The target is a SLAP domain-containing protein from Ornithinibacillus, and the sequence shown may be only one domain of it. SLAP domains take their name from bacterial surface-layer proteins. The binder is a nanobody, a single antibody domain that reaches its target mainly through three loops, CDR1, CDR2 and CDR3. All structures and binding effects described here were computed, not measured. Residues are numbered sequentially along each chain.

Target sequence: MQQLQFESAWDKTIANDDREHIIQVFNKNMDLYHQSQGISFTSLRYAKNHKDDLLVIAIVHNTTNEPFIFKDQMVSYTVNHELIGEYSFSISVDHLPPKTSMPWTFIYPKGTYSLEVNKLGVLKLED

Starting nanobody: EVQLVESGGGLVQAGGSLRLSCVASGINISFNLMAWYRQPPGNERDWVATIFIGLIDYADSVKGRFTVSRDNAKNTLYLQMNSLEPEDTATYYCWDDYKDIWGQGTLVTVSS

Here is the predicted structure of the unmutated complex.
């Protein structure tokens, strides 16, 4: 059965209401985790910081029976079928365990993403 | 009407503490990226701290002394300022990224 885990730094800093919202989103999609095998994402929010980096918060899902080492992985961000950005990410855990989902912030530095739209986009693992 | 209202500024001795509040109305601040900025007298507005989901970041000059937090039930953003220095004297503003809206500011004066 798919499980939701919070990385320790996330666990220490997240507000209770935000944690509960993430839990609700995770539970609402439970049926979908049985239908696919791979690495996928559920986008939660986007924002820009003071440096004009694009921040995308998502739940990362490993729906396989194998641990996944999320290191130097190209992740695209698409809005309305248009590619906004692609960037290589490493998640700071040793691996994403089998049947495990984990929230994470994907930061696209200024200059690595194009035209901003006012709509939450879709993350996809490339390669 | 969407509005951010800061409060809690005032005069404080160096080494002292203040807690600033930013009450939001007309928007729900849950899941929003929000920030504190400050404008020292005669200077430009500088970034102080950012809070998002699972991410809190500080300017180097305030790291370890300032703590940003929020209470979603009260729709309020906070800035706890400890070990205040005269260089912290500024008008402090809260900002919400989602609506790109600023508060009116609250003045903090730190005397030596």
């Amino acid at each position: 059965m798919q499980q939701l885990q919070f990385e320790s730094a996330w666990d220490k800093t997240i507000a209770n209401d935000d944690r509960e919202h993430i839990i609700q989103v995770f539970n609402k999609n439970m049926d979908l985790y049985h239908q696919s095998q791979g690495i996928s994402f559920t986008s939660l929010r986007y924002a820009k910081n003071h440096k004009d980096d694009l921040l995308v918060i998502a739940i990362v899902h490993n729906t396989t029976n194998e641990p996944f080492i999320f290191k130097d992985q190209m992740v695209s961000y698409t809005v309305n079928h248009e590619l906004i950005g692609e960037y290589s990410f490493s998640i700071s855990v040793d691996h994403l365990p089998p049947k495990t989902s984990m929230p994470w912030t994907f930061i696209y530095p200024k200059g690595t993403y194009s035209l901003e739209v006012n709509k939450l986009g879709v993350l996809k693992l490339e390669d | 009407e969407v509005q951010l209202v800061e409060s809690g500024g005032g005069l404080v001795q160096a080494g002292g503490s203040l807690r600033l509040s930013c009450v939001a109305s007309g928007i729900n601040i849950s899941f929003n990226l929000m920030a504190w900025y400050r404008q020292p007298p005669g200077n430009e507005r500088d970034w102080v701290a950012t809070i998002f989901i699972g991410l809190i970041d500080y300017a180097d000059s305030v790291k370890g002394r300032f703590t940003v937090s929020r209470d979603n039930a009260k729709n309020t953003l906070y800035l706890q300022m400890n070990s205040l220095e005269p260089e912290d004297t500024a008008t402090y503003y809260c900002w919400d990224d989602y609506k790109d809206i600023w508060g009116q500011g609250t003045l903090v004066t730190v005397s030596s």

The site on the target combines a helix, carrying W10, T13, D17, D18 and H21, with strands carrying L44 to N49, L55, I57, T105 and I107. I14, A15 and H50 lie in loops. It therefore offers an acidic patch at D17 and D18, basic side chains at R45 and K48, and an apolar surface that includes A47, L55 and I57.

In the starting model, the nanobody's F31 and N32 in CDR1 met the target's R45, and L33 lay against A47 and N49. In CDR2, F52 covered R45, A47, L55 and I57, while I53 reached W10, I14, D18 and I57. Framework N72 hydrogen-bonded to D18, and D97 in CDR3 touched A47. Mutations were tried one design at a time, each on the running best, which at first was this starting nanobody.

The first design carried L33E, in CDR1. It scored far below the running best, so L33 stayed. L33 had rested on the target's A47 and N49, whereas E33 could not be placed reliably in the model. A likely reason is that a charged side chain is costly to bury where an apolar one had sat.

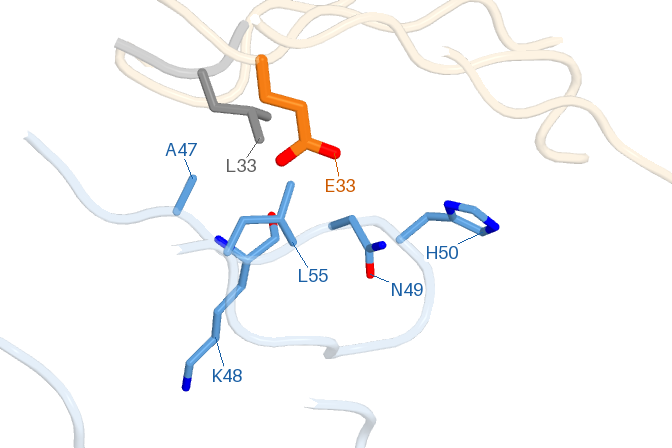
Close-up of L33E with the target's A47, K48, N49, H50 and L55; the old side chain is gray, the new one orange and the target's residues blue. Throughout, dashed lines are the polar contacts of just the one model drawn; the description keeps to bonds found in a majority of the models.

Next came S30E, also in CDR1. By the model, this design was less likely to bind than the running best, and it was dropped. S30 had made only slight contact with the target's D18 and R45. E30 placed a negative charge near D17 and D18, and repulsion between like charges probably explains the loss.

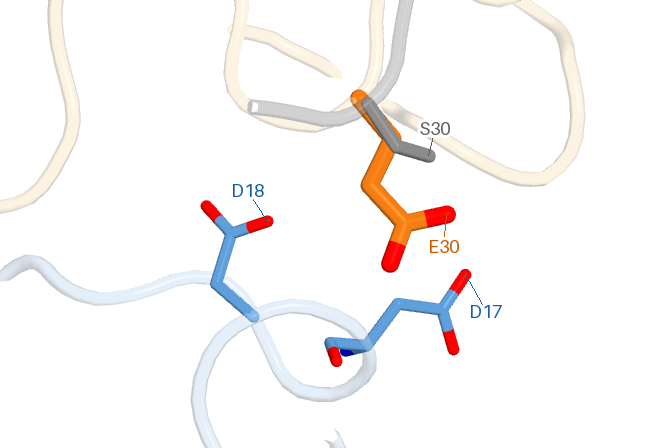
Close-up of S30E beside the target's D17 and D18.

The next design tested I56V, in CDR2. It ranked level with the running best and was not carried forward. I56 had only grazed the target's T13, and V56 held no steady contact. Trimming an apolar side chain that contributed little would be expected to change little.

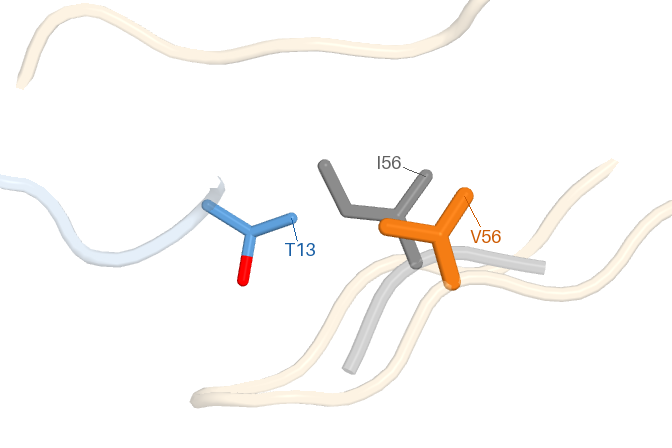
Close-up of I56V near the target's T13.

L55Y, in CDR2, followed. This mutation was predicted to improve binding, and the design became the new running best. The nanobody's L55 had made light contact with the target's T13, L55, T105 and I107. Y55 sat firmly against L55 and I107 and hydrogen-bonded to N49. Elsewhere, framework R70 gained a salt bridge with D18, while L33 lost its contact with N49. Tyrosine's aromatic ring and polar hydroxyl plausibly suit this mixed surface.

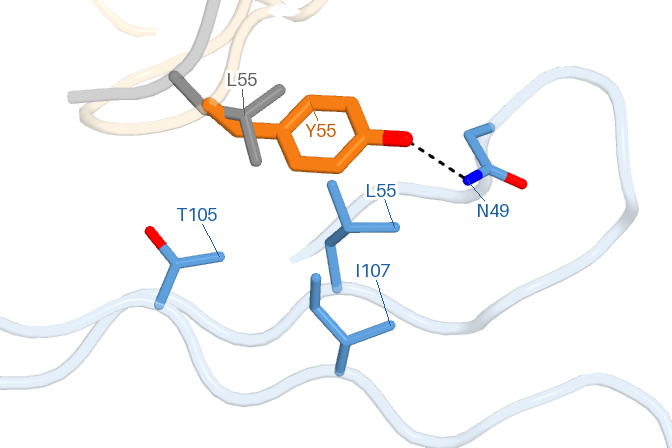
Close-up of L55Y with the target's N49, L55, T105 and I107.

With Y55 in place, L33F was tried. It was expected to reduce affinity severely, and L33 was kept. L33 had been resting on the target's A47; F33 touched A47, K48 and N49. The wider contact does not explain the drop, though the bulk of the ring may have been hard to accommodate.

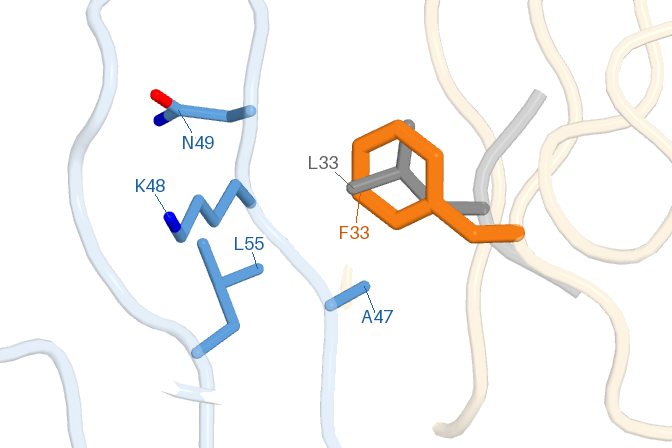
Close-up of L33F with the target's A47, K48, N49 and L55.

S30Y returned to the position where glutamate had been tested. The design scored about the same as the running best, which stayed unchanged. S30 had brushed D17, and Y30 only brushed D18, although L33 regained contact with N49. An uncharged side chain brings no repulsion to this acidic patch, which may be why tyrosine was tolerated.

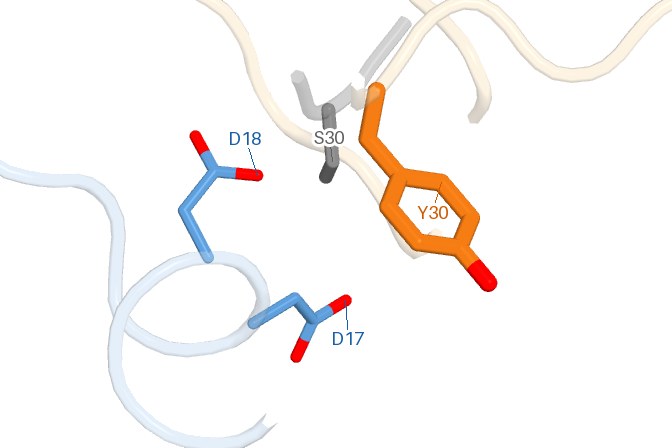
Close-up of S30Y beside the target's D17 and D18.

F52Y, in CDR2, adds a hydroxyl to a ring at the center of the apolar contact. The design ranked worse than the running best and was set aside. F52 had covered the target's R45, Y46, A47, L55 and I57. Y52 kept all of these but R45, and its side chain hydrogen-bonded to the backbone of Y46; L33 also touched N49 again. The new bond evidently did not compensate, perhaps because the added polar group was poorly suited to a largely apolar setting.

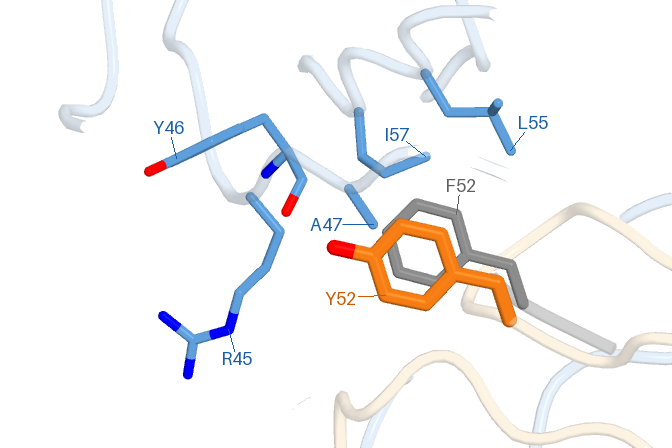
Close-up of F52Y with the target's R45, Y46, A47, L55 and I57.

Another aromatic residue was then tested in CDR1, with L33Y. The model predicted it to impair binding badly, and the running best stood. Like F33, Y33 touched A47, K48 and N49, where L33 had met A47 alone. More contact again came with a much poorer prediction, which is consistent with a limit on size here.

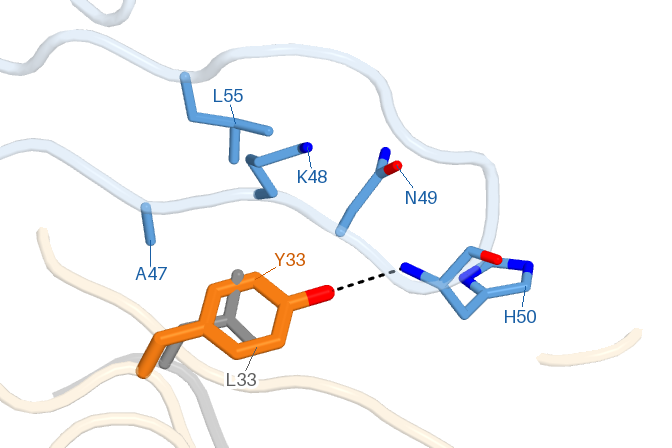
Close-up of L33Y with the target's A47, K48, N49, H50 and L55.

F52L replaced the CDR2 ring with a smaller apolar side chain. This design was less likely to bind, by the model, and F52 remained. Of the five target residues that F52 had covered, L52 held only L55 and I57, losing R45, Y46 and A47. The smaller side chain probably could not span the same surface.

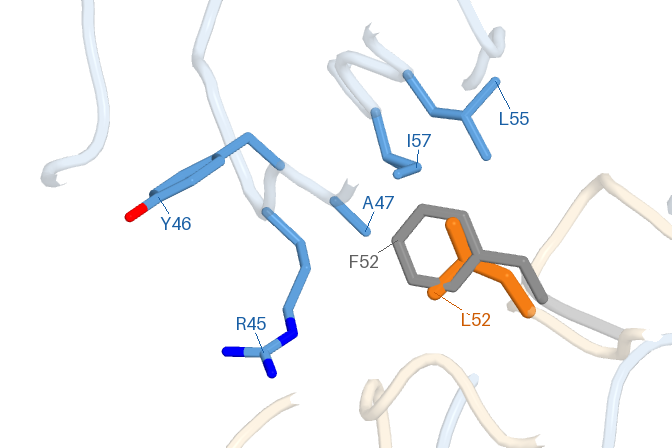
Close-up of F52L with the target's R45, Y46, A47, L55 and I57.

N32Q, in CDR1, lengthened a polar side chain. Its score matched that of the running best, so N32 was retained. N32 had hydrogen-bonded to the target's R45, while Q32 made only passing contact with it. The lost bond therefore seems to have mattered little to the prediction, and the contacts do not say why.

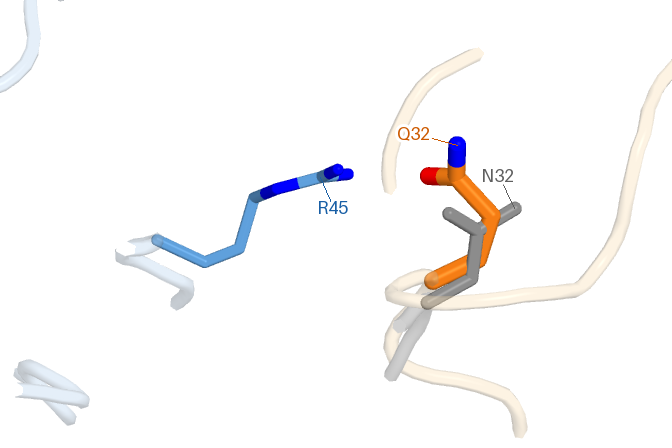
Close-up of N32Q with the target's R45.

The next design joined two mutations, F31I/F52R, in CDR1 and CDR2. It ranked far worse than the running best, and neither mutation was kept. F31 had rested on the target's D18, H21 and R45, and F52 on R45, Y46, A47, L55 and I57. Neither replacement could be placed reliably. Putting a charge in F52's apolar setting is a plausible cause, but the design cannot separate the two effects.

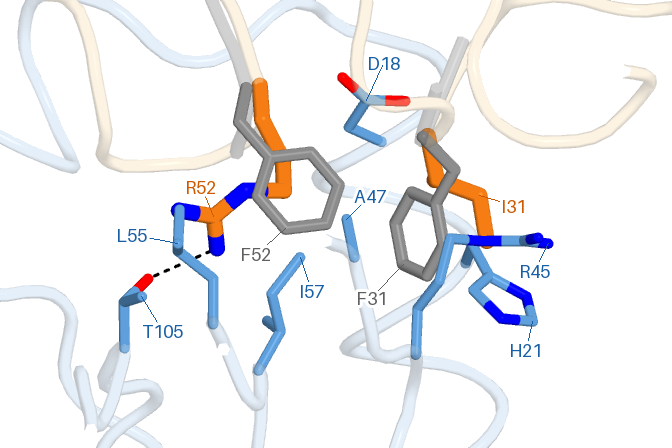
Close-up of F31I/F52R with the target's D18, H21, R45, A47, L55, I57 and T105.

F52I tried a branched apolar side chain at the same CDR2 position. It was expected to reduce affinity, and the running best was unchanged. I52 kept contact with the target's R45 and I57 but lost Y46, A47 and L55, and F31 no longer touched D18. As with leucine, the smaller side chain covered less than the ring had.

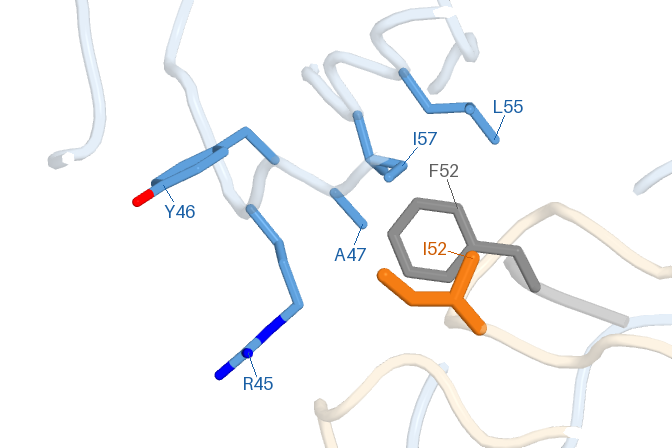
Close-up of F52I with the target's R45, Y46, A47, L55 and I57.

N32L/F52L then paired a CDR1 mutation with the CDR2 leucine already seen. The pair scored far below the running best and was discarded. L32 lost N32's hydrogen bond to R45 and only skimmed that residue, while L52 again held just L55 and I57. F52L alone had been less damaging, so N32L appears to add a cost of its own in this setting, perhaps because leucine cannot offer a polar partner to R45.

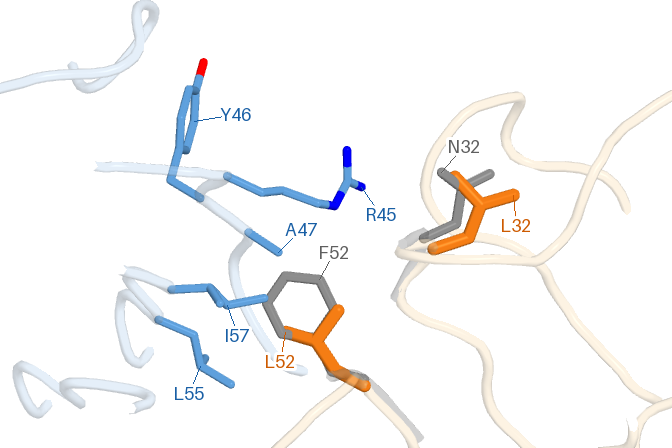
Close-up of N32L/F52L with the target's R45, Y46, A47, L55 and I57.

F31M exchanged a CDR1 ring for a flexible, apolar chain. The design ranked better and became the new running best. M31 kept F31's contacts with the target's D18, H21 and R45, and its backbone hydrogen-bonded to D18 and R45. S30 also gained a hydrogen bond to D18, and the backbone of A73 gained one to D17. Methionine's flexibility may have let the loop settle closer to these polar residues.

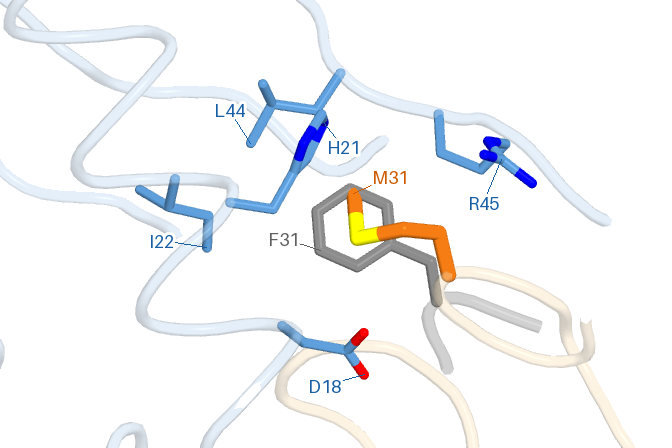
Close-up of F31M with the target's D18, H21, I22, L44 and R45.

D97E, in CDR3, kept the negative charge on a longer side chain. It scored above the running best and took its place. D97 had touched the target's A47 and K48 only lightly; E97 lay against A47, and its side chain hydrogen-bonded to the backbone of K48. L33 regained N49, and the backbone of G54 bonded to T13, while A73 lost its bond to D17. The extra length is the likely source of the better reach.

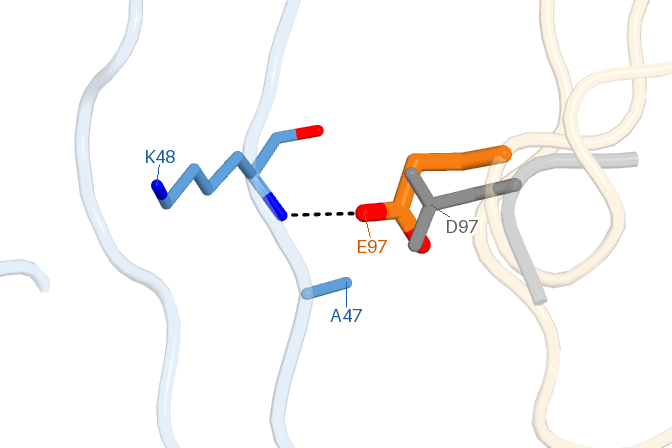
Close-up of D97E with the target's A47 and K48.

L33A tested a small side chain in the middle of CDR1. The mutation was predicted to impair binding, and L33 stayed. L33 had rested on the target's A47 and N49, but A33 made only faint contact with A47, and G54 lost its backbone bond to T13. Alanine is probably too short to fill the space leucine occupied.

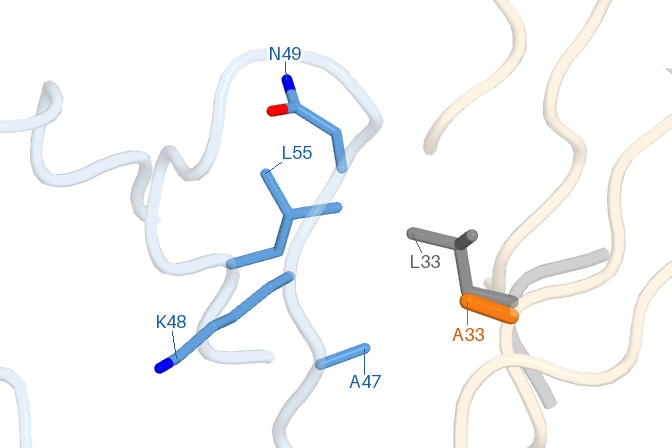
Close-up of L33A with the target's A47, K48, N49 and L55.

N28T lies at the edge of CDR1. The design was neither more nor less likely to bind, by the model, and was not carried forward. Neither N28 nor T28 had a steady contact with the target, which fits the flat result.

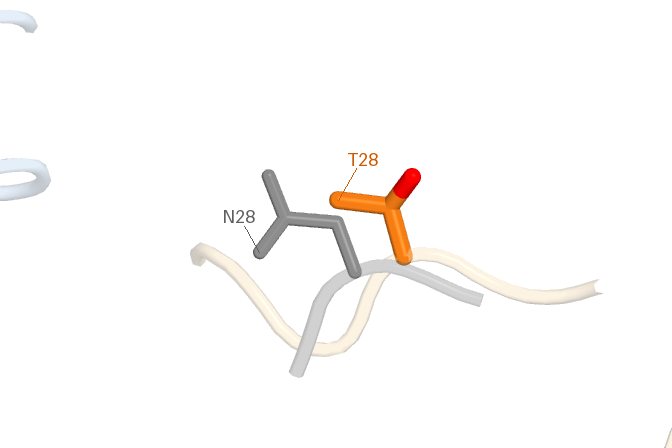
Close-up of N28T, with no target residue near enough to be drawn.

I53L/K99A combined mutations in CDR2 and CDR3. The pair was predicted to enhance binding, and the design became the running best. I53 had touched the target's W10, I14 and I57, with a backbone hydrogen bond to T105. L53 lost that bond and I14 but gained D18. Y55 moved onto T105 and gave up its bond to N49. Neither K99 nor A99 held a steady contact, so the visible changes lie around L53 and Y55, but the two mutations were never tested apart.

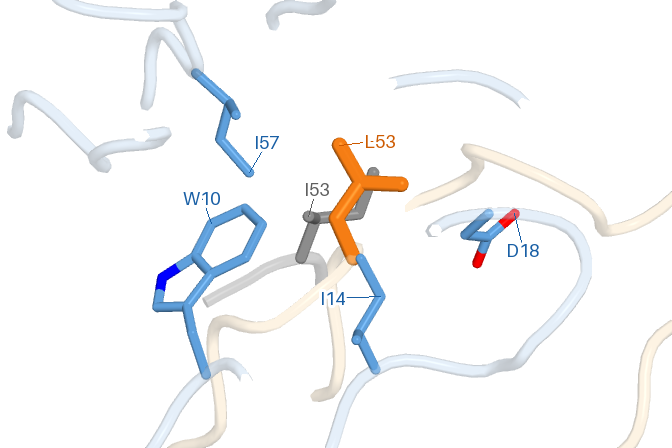
Close-up of I53L with the target's W10, I14, D18 and I57.

The overall best design therefore carried F31M, I53L, L55Y, D97E and K99A, and it ranked far better than the starting nanobody.

Final nanobody: EVQLVESGGGLVQAGGSLRLSCVASGINISMNLMAWYRQPPGNERDWVATIFLGYIDYADSVKGRFTVSRDNAKNTLYLQMNSLEPEDTATYYCWDEYADIWGQGTLVTVSS

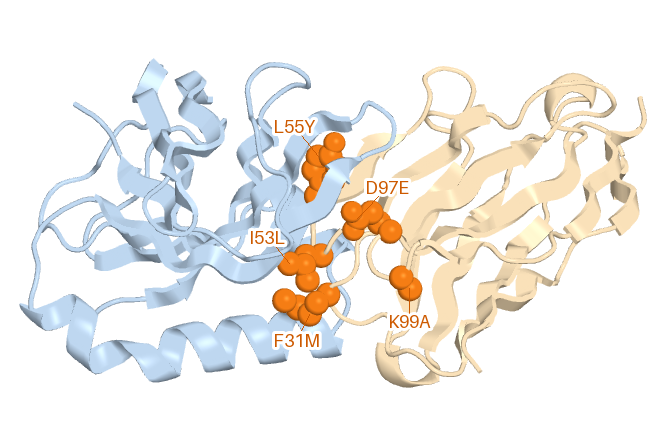
The whole final complex, with the target in pale blue, the nanobody in pale orange and the side chains that differ from the start as orange spheres.

What does this target want from a binder? At its apolar strand surface, the predictions favor phenylalanine at position 52: tyrosine, leucine and isoleucine all ranked worse there, and arginine did badly in a paired design. Position 33 favors a mid-sized apolar side chain. Leucine outranked the smaller alanine, the larger phenylalanine and tyrosine, and the charged glutamate. At position 55, tyrosine suits the patch formed by the target's L55, T105 and I107.

Beside the helix, position 31 favors methionine over phenylalanine. Leucine at 53 is promising next to W10, D18 and I57, although its benefit was not separated from that of K99A. The acidic pair D17 and D18 calls for neutral or positively charged neighbors: S30 and N72 hydrogen-bond to D18 in the final model, R70 forms a salt bridge with it, and glutamate at 30 ranked worse. In CDR3, glutamate at 97 is favored over aspartate for its reach to A47 and K48. Position 32 tolerated a polar swap, while leucine there looked harmful alongside F52L.

The things to avoid are negative charge near D17 and D18, charge or excess bulk at position 33, and loss of the ring at 52. Added contact is not enough by itself, as the aromatic residues at 33 showed.